# Changing a minibinder against a MarR family regulator

The target is a DNA-binding transcriptional regulator of the MarR family.

Target sequence: MKFKSGRGTTSPAKDARLIGQPAKSRKVSTRKRNVRAPAPLRDDQIALGDLSKNLGYRIRRAQLWVFKDVSRQLAPFDISIAQYSVLSIINTNPGINQLAIASVLSIERAGLGRLVERLERQGLVARTASSTNRRYYVLHLTTAGAALLDRLRSLIARHEEALAEKLGSRAYKELLRTLSVFLHE

Starting binder sequence: MSDIDFDIDELIKLAATDKKEAARAFVEAFARVTRAGKTDPGVTPEQVEEKKAQLFEFNKKYLAS

Co-folded model of the target and the binder:
Amino acid sequence: MKFKSGRGTTSPAKDARLIGQPAKSRKVSTRKRNVRAPAPLRDDQIALGDLSKNLGYRIRRAQLWVFKDVSRQLAPFDISIAQYSVLSIINTNPGINQLAIASVLSIERAGLGRLVERLERQGLVARTASSTNRRYYVLHLTTAGAALLDRLRSLIARHEEALAEKLGSRAYKELLRTLSVFLHE
Amino acid sequence: MSDIDFDIDELIKLAATDKKEAARAFVEAFARVTRAGKTDPGVTPEQVEEKKAQLFEFNKKYLAS
Repeated sequence: MKFKSGRGTTSPAKDARLIGQPAKSRKVSTRKRNVRAPAPLRDDQIALGDLSKNLGYRIRRAQLWVFKDVSRQLAPFDISIAQYSVLSIINTNPGINQLAIASVLSIERAGLGRLVERLERQGLVARTASSTNRRYYVLHLTTAGAALLDRLRSLIARHEEALAEKLGSRAYKELLRTLSVFLHE
Repeated sequence: MSDIDFDIDELIKLAATDKKEAARAFVEAFARVTRAGKTDPGVTPEQVEEKKAQLFEFNKKYLAS
């Protein structure tokens, strides 16, 4: 853990699992009464020890980096990564309902409901009554939603090319293949 | 400042002849407004909200059907 109190090594930020960064990270400004505390270590001075060998830690750090970069590129469109994923699934599966989307994307149903309502208010998604069951609504992209998704796909494609350059083309492809074991569990 | 502007009448004309191109233009205008609000100190949050409201009404009236 990164707590520099010298008793044990422990984590960097654990709260990054929340959708949307809740607040910009800030340095802990208040120290108790330790007037002799040394200057805080720089990031390159902090030893990770056994943590750097944990696959879960490395995946978490990679996800944080990638999601920060993608979110920055999506920002001009006021679209979260989760919203991008929902638009993409609807585009691939016209007439899909919310329950199926929640299942495929492993998103809590209540949170997905609020996300879809926001997309509908933005004029990007429309819902219609199912022709086979009047109580079910099915989803489709509006003309604006489809145009937005097409634009976002271009951004994501460039982002993926940049990742391939960063990792090396062979390593990038192997990483995608290896990580695919987690997609359906 | 200069990137916050768009011509709503031109968007409406375009939607009458090429709805997909009008949707692309709508998406690009929305992105320009958002970007200007973050990067141009002469652009106020109220101006951004007003321009986005114009674009939402255009979308609802001309693109959603």

All structures and effects described here come from computation, and none was measured in an experiment.

1. Binder Leu63, in a loop, grazes target Thr143 and Ala144. What happens on changing Leu63 to Ile? The change is predicted to be deleterious, and the starting binder remains the working design. The variant cannot be placed reliably on the target. Isoleucine branches closer to the backbone, which may suit this loop less well.

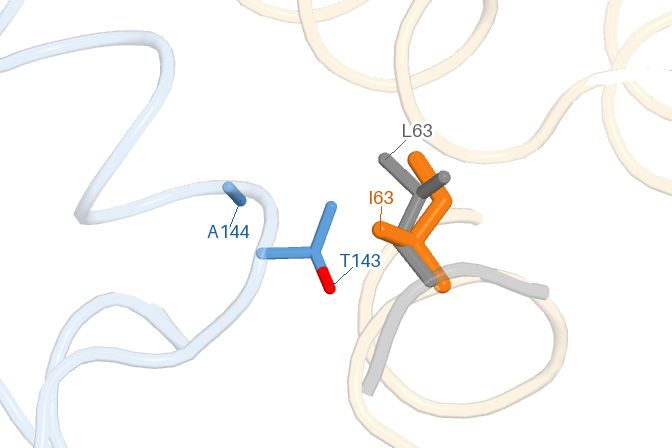
Leu63 to Ile near Thr143 and Ala144, with the old side chain gray, the new one orange and target residues blue. The close-ups each come from a single predicted structure, whose polar contacts are dashed; the description keeps to bonds found in a majority of the models.

2. Binder Phe56, in helix 3, only brushes target Gln122. How does Phe56 to Arg fare? Predicted affinity rises, and Arg56 enters the working design. It forms a salt bridge with target Asp78, so the gain probably comes from trading a little-used ring for a long, positive side chain that reaches the acid.

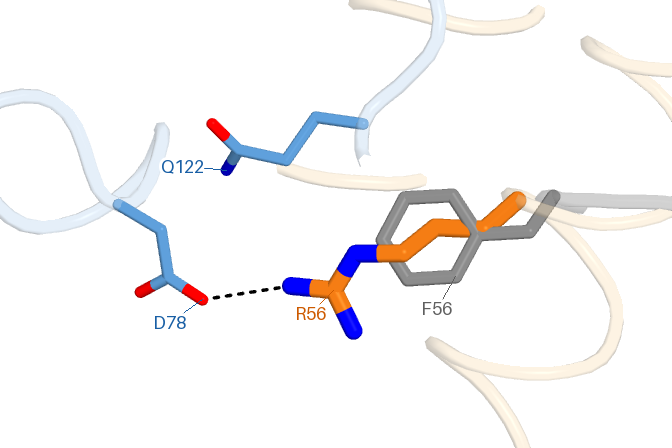
Phe56 to Arg, with target Asp78 and Gln122.

3. Binder Ser65 ends the chain and lightly touches target Thr143. Does Ser65 to Gln make a difference? It is predicted to be neutral, so serine stays. Gln65 skims target Thr142, apparently exchanging one marginal contact for another.

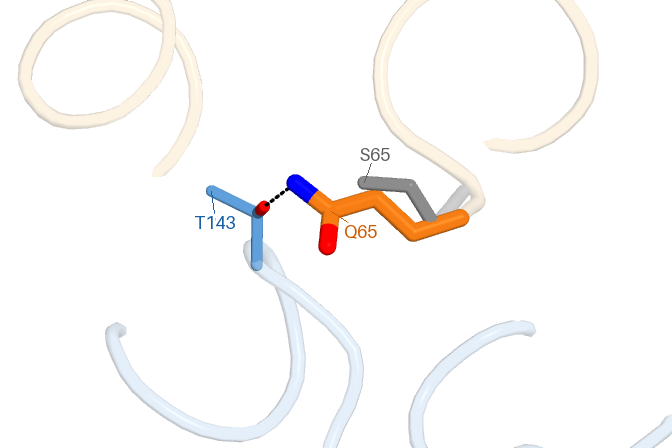
Ser65 to Gln beside target Thr143.

4. In binder helix 2, Glu28 forms a salt bridge with target Arg151 and Ala31 rests against target Pro76 and Phe77, while terminal Ser65 grazes Thr143. What follows from combining Glu28 to Asp, Ala31 to Ser and Ser65 to Glu? The variant ranks lower and is set aside. Asp28 keeps the bridge, Ser31 keeps both neighbors, and Glu65 brushes Thr142 and Thr143. A hydroxyl may be unwelcome against nonpolar Pro76 and Phe77, but no single change can be blamed.

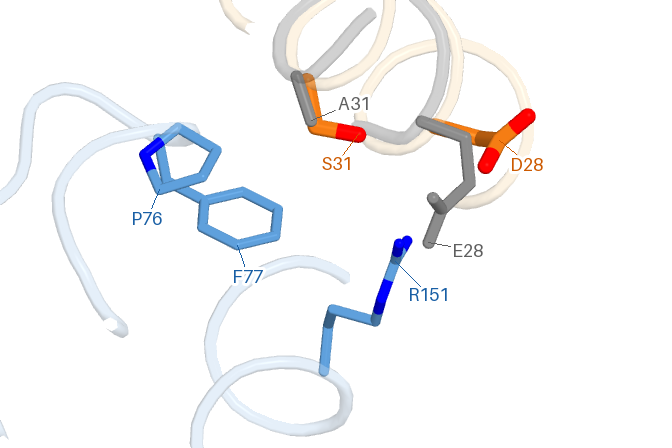
Ala31 to Ser and Glu28 to Asp, with target Pro76, Phe77 and Arg151.

5. Binder Lys19, in helix 2, lies against target Thr143. What is the effect of Lys19 to Tyr? Predicted affinity falls sharply, and the change is dropped. Tyr19 still packs against Thr143, so the contacts do not explain the loss, though a bulky ring may be awkward here.

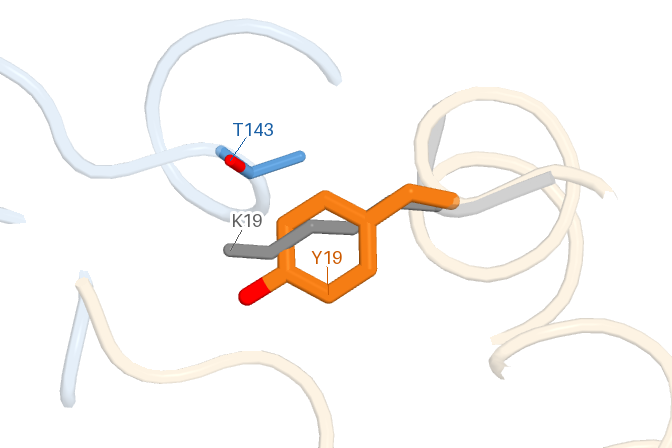
Lys19 to Tyr next to target Thr143.

6. With binder Lys19 still against target Thr143, how does Lys19 to Glu compare with the working design? It ranks lower, and lysine is retained. Glu19 also meets Thr143. The charge is reversed, but neither residue has a charged partner among its contacts, leaving the cause unclear.

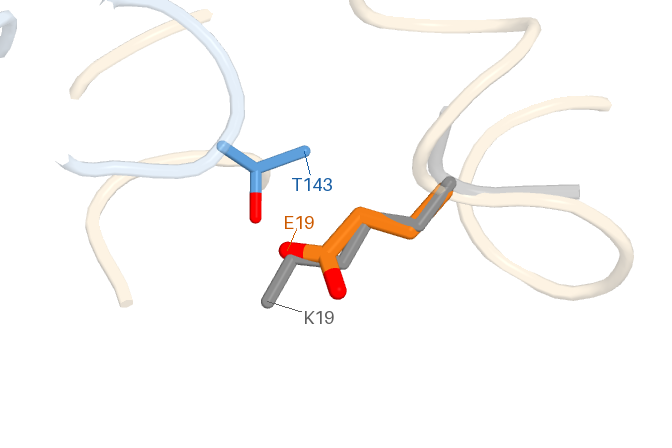
Lys19 to Glu next to target Thr143.

7. Binder Lys52, in helix 3, makes a salt bridge with target Asp78. What does Lys52 to His do? The ranking is about the same, and the working design keeps lysine. The shorter, mostly uncharged histidine has no lasting contact with the target. Binder Arg56 also pairs with Asp78, which may make one bridge dispensable.

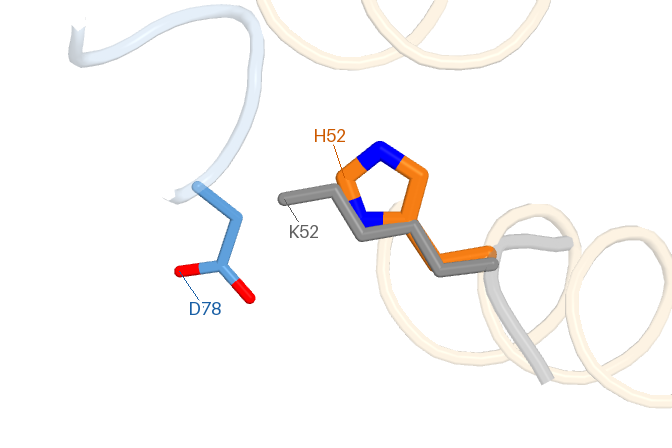
Lys52 to His, with target Asp78.

8. Binder Asn59, in helix 3, hydrogen bonds to the backbone of target Gln122 and Gly123. What comes of Asn59 to Ala? The change is predicted to be strongly beneficial and is carried forward. Ala59 only grazes Gln122 and Ala144, but other binder residues gain contacts: Arg56 packs against Gln122, Lys60 meets Gly123, and the backbone of Leu63 hydrogen bonds to that of Thr143. A small, nonpolar, helix-favoring residue probably lets this end of the binder settle more closely, outweighing the lost bonds.

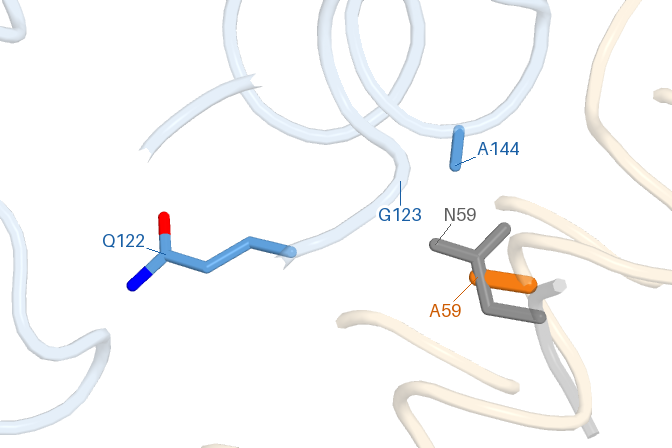
Asn59 to Ala, with target Gln122, Gly123 and Ala144.

9. Binder Met1 begins the chain and makes no persistent contact with the target. Does Met1 to Asn matter? Predicted affinity is essentially unchanged, and methionine stays. Asn1 also stays clear of the target, which likely accounts for the indifference.

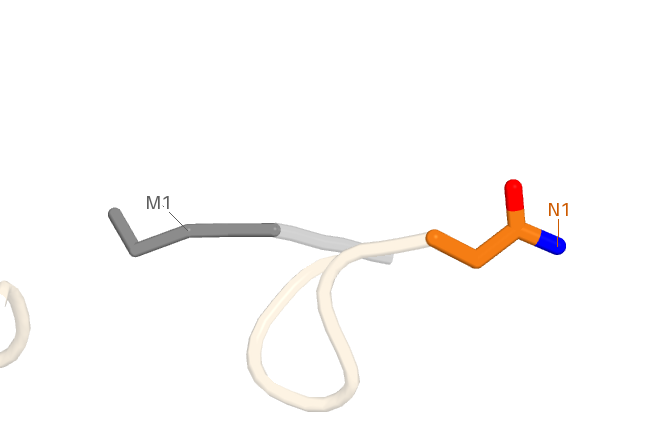
Met1 to Asn, with the old binder laid onto the new pose and no target residue near enough to draw.

10. Binder Ser65 now hydrogen bonds through its backbone to target Thr143. How does Ser65 to Gln fare in this setting? Again it is predicted to be neutral and is not adopted. Gln65 loses the hydrogen bonding and brushes target His140, Leu141, Thr142 and Thr143, which suggests that the chain end can shift at little cost.

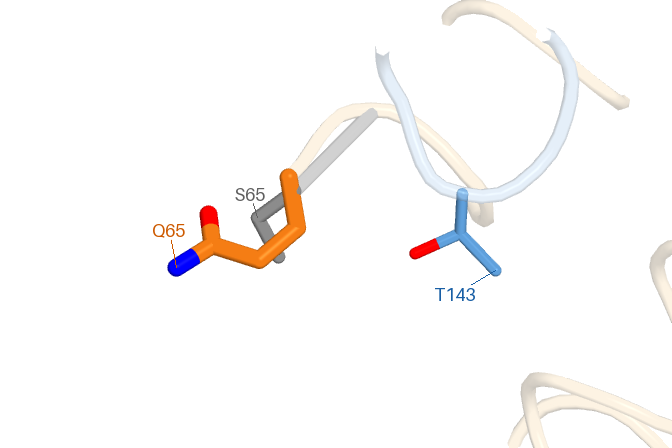
Ser65 to Gln in the Ala59 design, beside target Thr143.

11. Binder Val27, in helix 2, nestles among target Phe77, Ala147, Leu148 and Arg151. What is predicted for Val27 to Leu? Computed affinity falls, so valine remains. Leu27 keeps the first three neighbors but loses Arg151. Elsewhere, binder Lys60 leaves Gly123, and Leu63 loses a backbone hydrogen bond with Ala144. The longer side chain may overfill this largely hydrophobic patch and nudge the binder out of position.

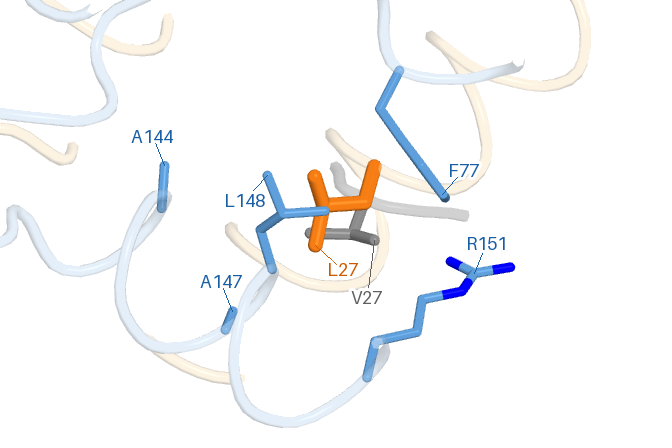
Val27 to Leu, with target Phe77, Ala144, Ala147, Leu148 and Arg151.

12. Binder Arg24, in helix 2, skims target Ala147, and Glu28 pairs with Arg151. Binder Leu63 packs against Ala144 and makes backbone hydrogen bonds with it and Thr143. How do Arg24 to Ile, Glu28 to Trp and Leu63 to Phe fare together? The set is predicted to be strongly deleterious and is discarded. No dependable pose emerges. Tryptophan cannot form the salt bridge, and phenylalanine may crowd the loop, but their effects cannot be separated from each other or from that of Ile24.

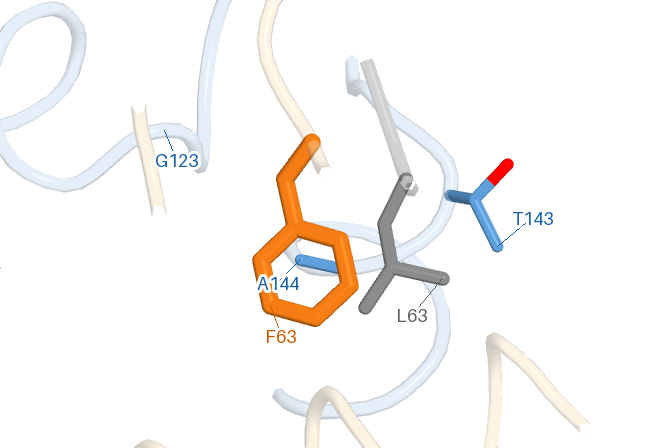
Leu63 to Phe, with target Gly123, Thr143 and Ala144.

13. Binder Lys52 still forms its salt bridge with target Asp78. Where does Lys52 to Glu rank? It ranks far lower, and lysine stays. The complex cannot be modelled with confidence. Since histidine was tolerated in an earlier design, repulsion between two acids is a likelier cause than loss of the bridge alone.

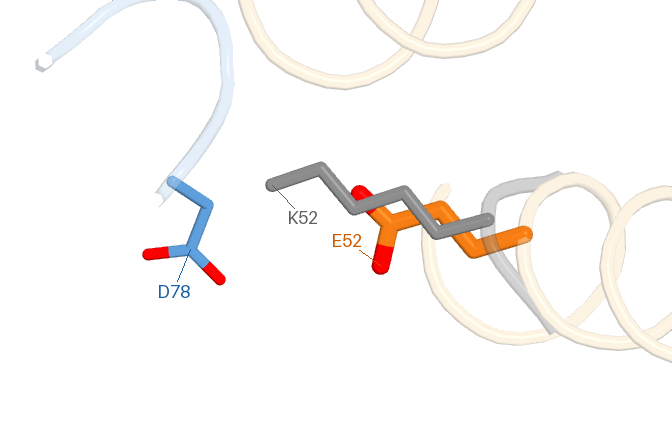
Lys52 to Glu, with target Asp78.

14. Binder Lys38, in helix 2, makes glancing contact with target Ala75. What results from Lys38 to Met? Predicted affinity falls, and the working design stands. Met38 grazes target Pro76, and binder Arg35 gains packing against that proline. These contacts offer no clear reason for the decline.

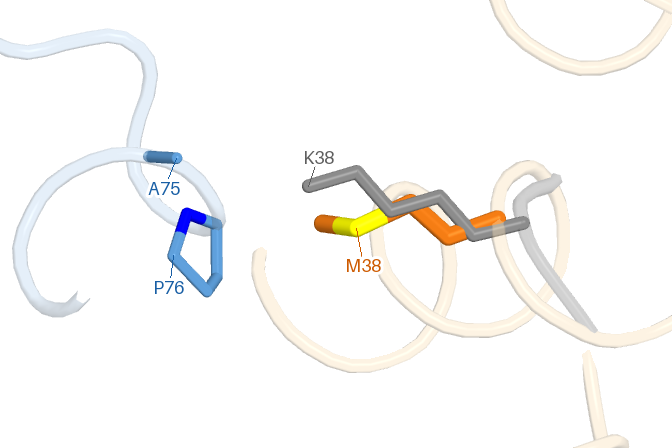
Lys38 to Met, with target Ala75 and Pro76.

15. Binder Lys19 rests on target Thr143, Glu28 pairs with Arg151, and Lys60, in helix 3, lies against Gly123. What happens with Lys19 to Pro, Glu28 to Asp and Lys60 to Arg? The combination is predicted to be beneficial, and all three join the working design. Pro19 only brushes Thr143, Asp28 preserves the bridge, and Arg60 packs against target Arg121 and hydrogen bonds to its backbone. Arginine is well suited to donating such bonds, and proline can fit near the start of a helix. Either might help, but none of the three changes was tested alone.

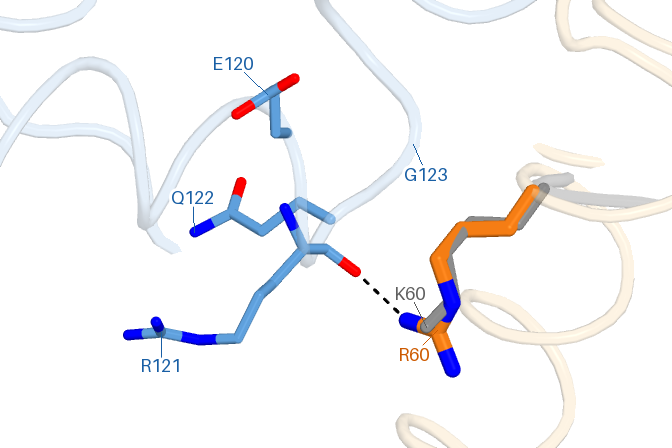
Lys60 to Arg, with target Glu120, Arg121, Gln122 and Gly123.

16. Binder Arg24 grazes target Ala147 and Arg151, Phe26 in helix 2 packs against Ala144, and Ala59 lightly touches Gln122, Gly123 and Ala144. What is the joint effect of Arg24 to Leu, Phe26 to Tyr and Ala59 to Ser? Predicted affinity falls steeply, and none is kept. Leu24 skims only Ala147, Tyr26 stays against Ala144, and Ser59 hydrogen bonds to the backbone of Gln122 and Gly123. Those bonds recall Asn59, hinting that a polar residue here is unfavorable, although the other two changes could be responsible.

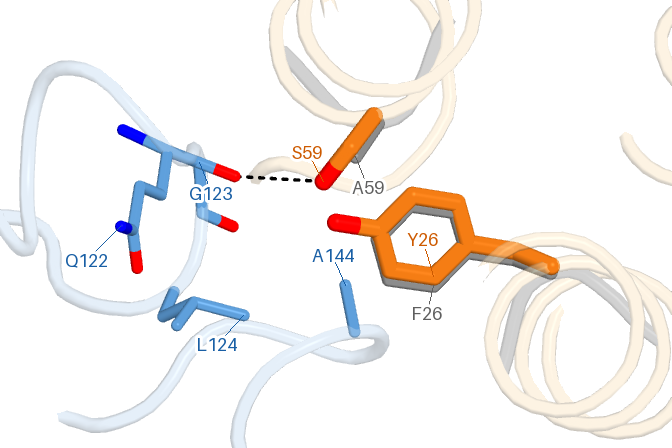
Ala59 to Ser and Phe26 to Tyr, with target Gln122, Gly123, Leu124 and Ala144.

The best design overall comes from trial 15 and carries Pro19, Asp28, Arg56, Ala59 and Arg60. It ranks far higher than the starting binder, and its interface is predicted with confidence.

Final binder sequence: MSDIDFDIDELIKLAATDPKEAARAFVDAFARVTRAGKTDPGVTPEQVEEKKAQLREFARKYLAS

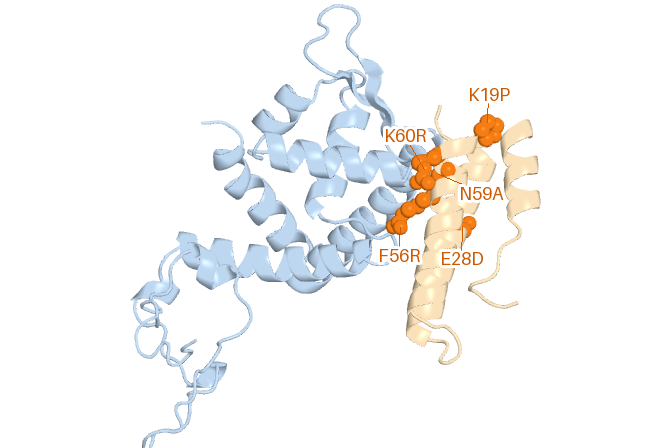
The whole final complex, with the target pale blue, the binder pale orange and the side chains that differ from the start as orange spheres.

Against this target, the predictions favor a closely fitted, nonpolar face on binder helix 2. Ala23 meets target Thr143, Phe26 meets Ala144, and Val27, Phe30 and Ala31 gather around Phe77, with Val27 also reaching Ala147, Leu148 and Arg151. Binder Thr34 adds a hydrogen bond to the backbone of Pro76.

Around this face, the predictions favor complementary charges: an acid at binder position 28 for target Arg151, and positive side chains at 52 and especially 56 for Asp78. Alanine at 59 appears to let neighboring residues engage, including Leu63, whose backbone bonds to Thr143 and Ala144. Arginine at 60 reaches the backbone of target Arg121, though its own contribution is uncertain. The binder's two end residues seem to matter little.

The predictions argue most strongly against glutamate at binder position 52, tyrosine at 19 and asparagine in place of alanine at 59. They also disfavor glutamate at 19, leucine at 27, methionine at 38 and isoleucine at 63.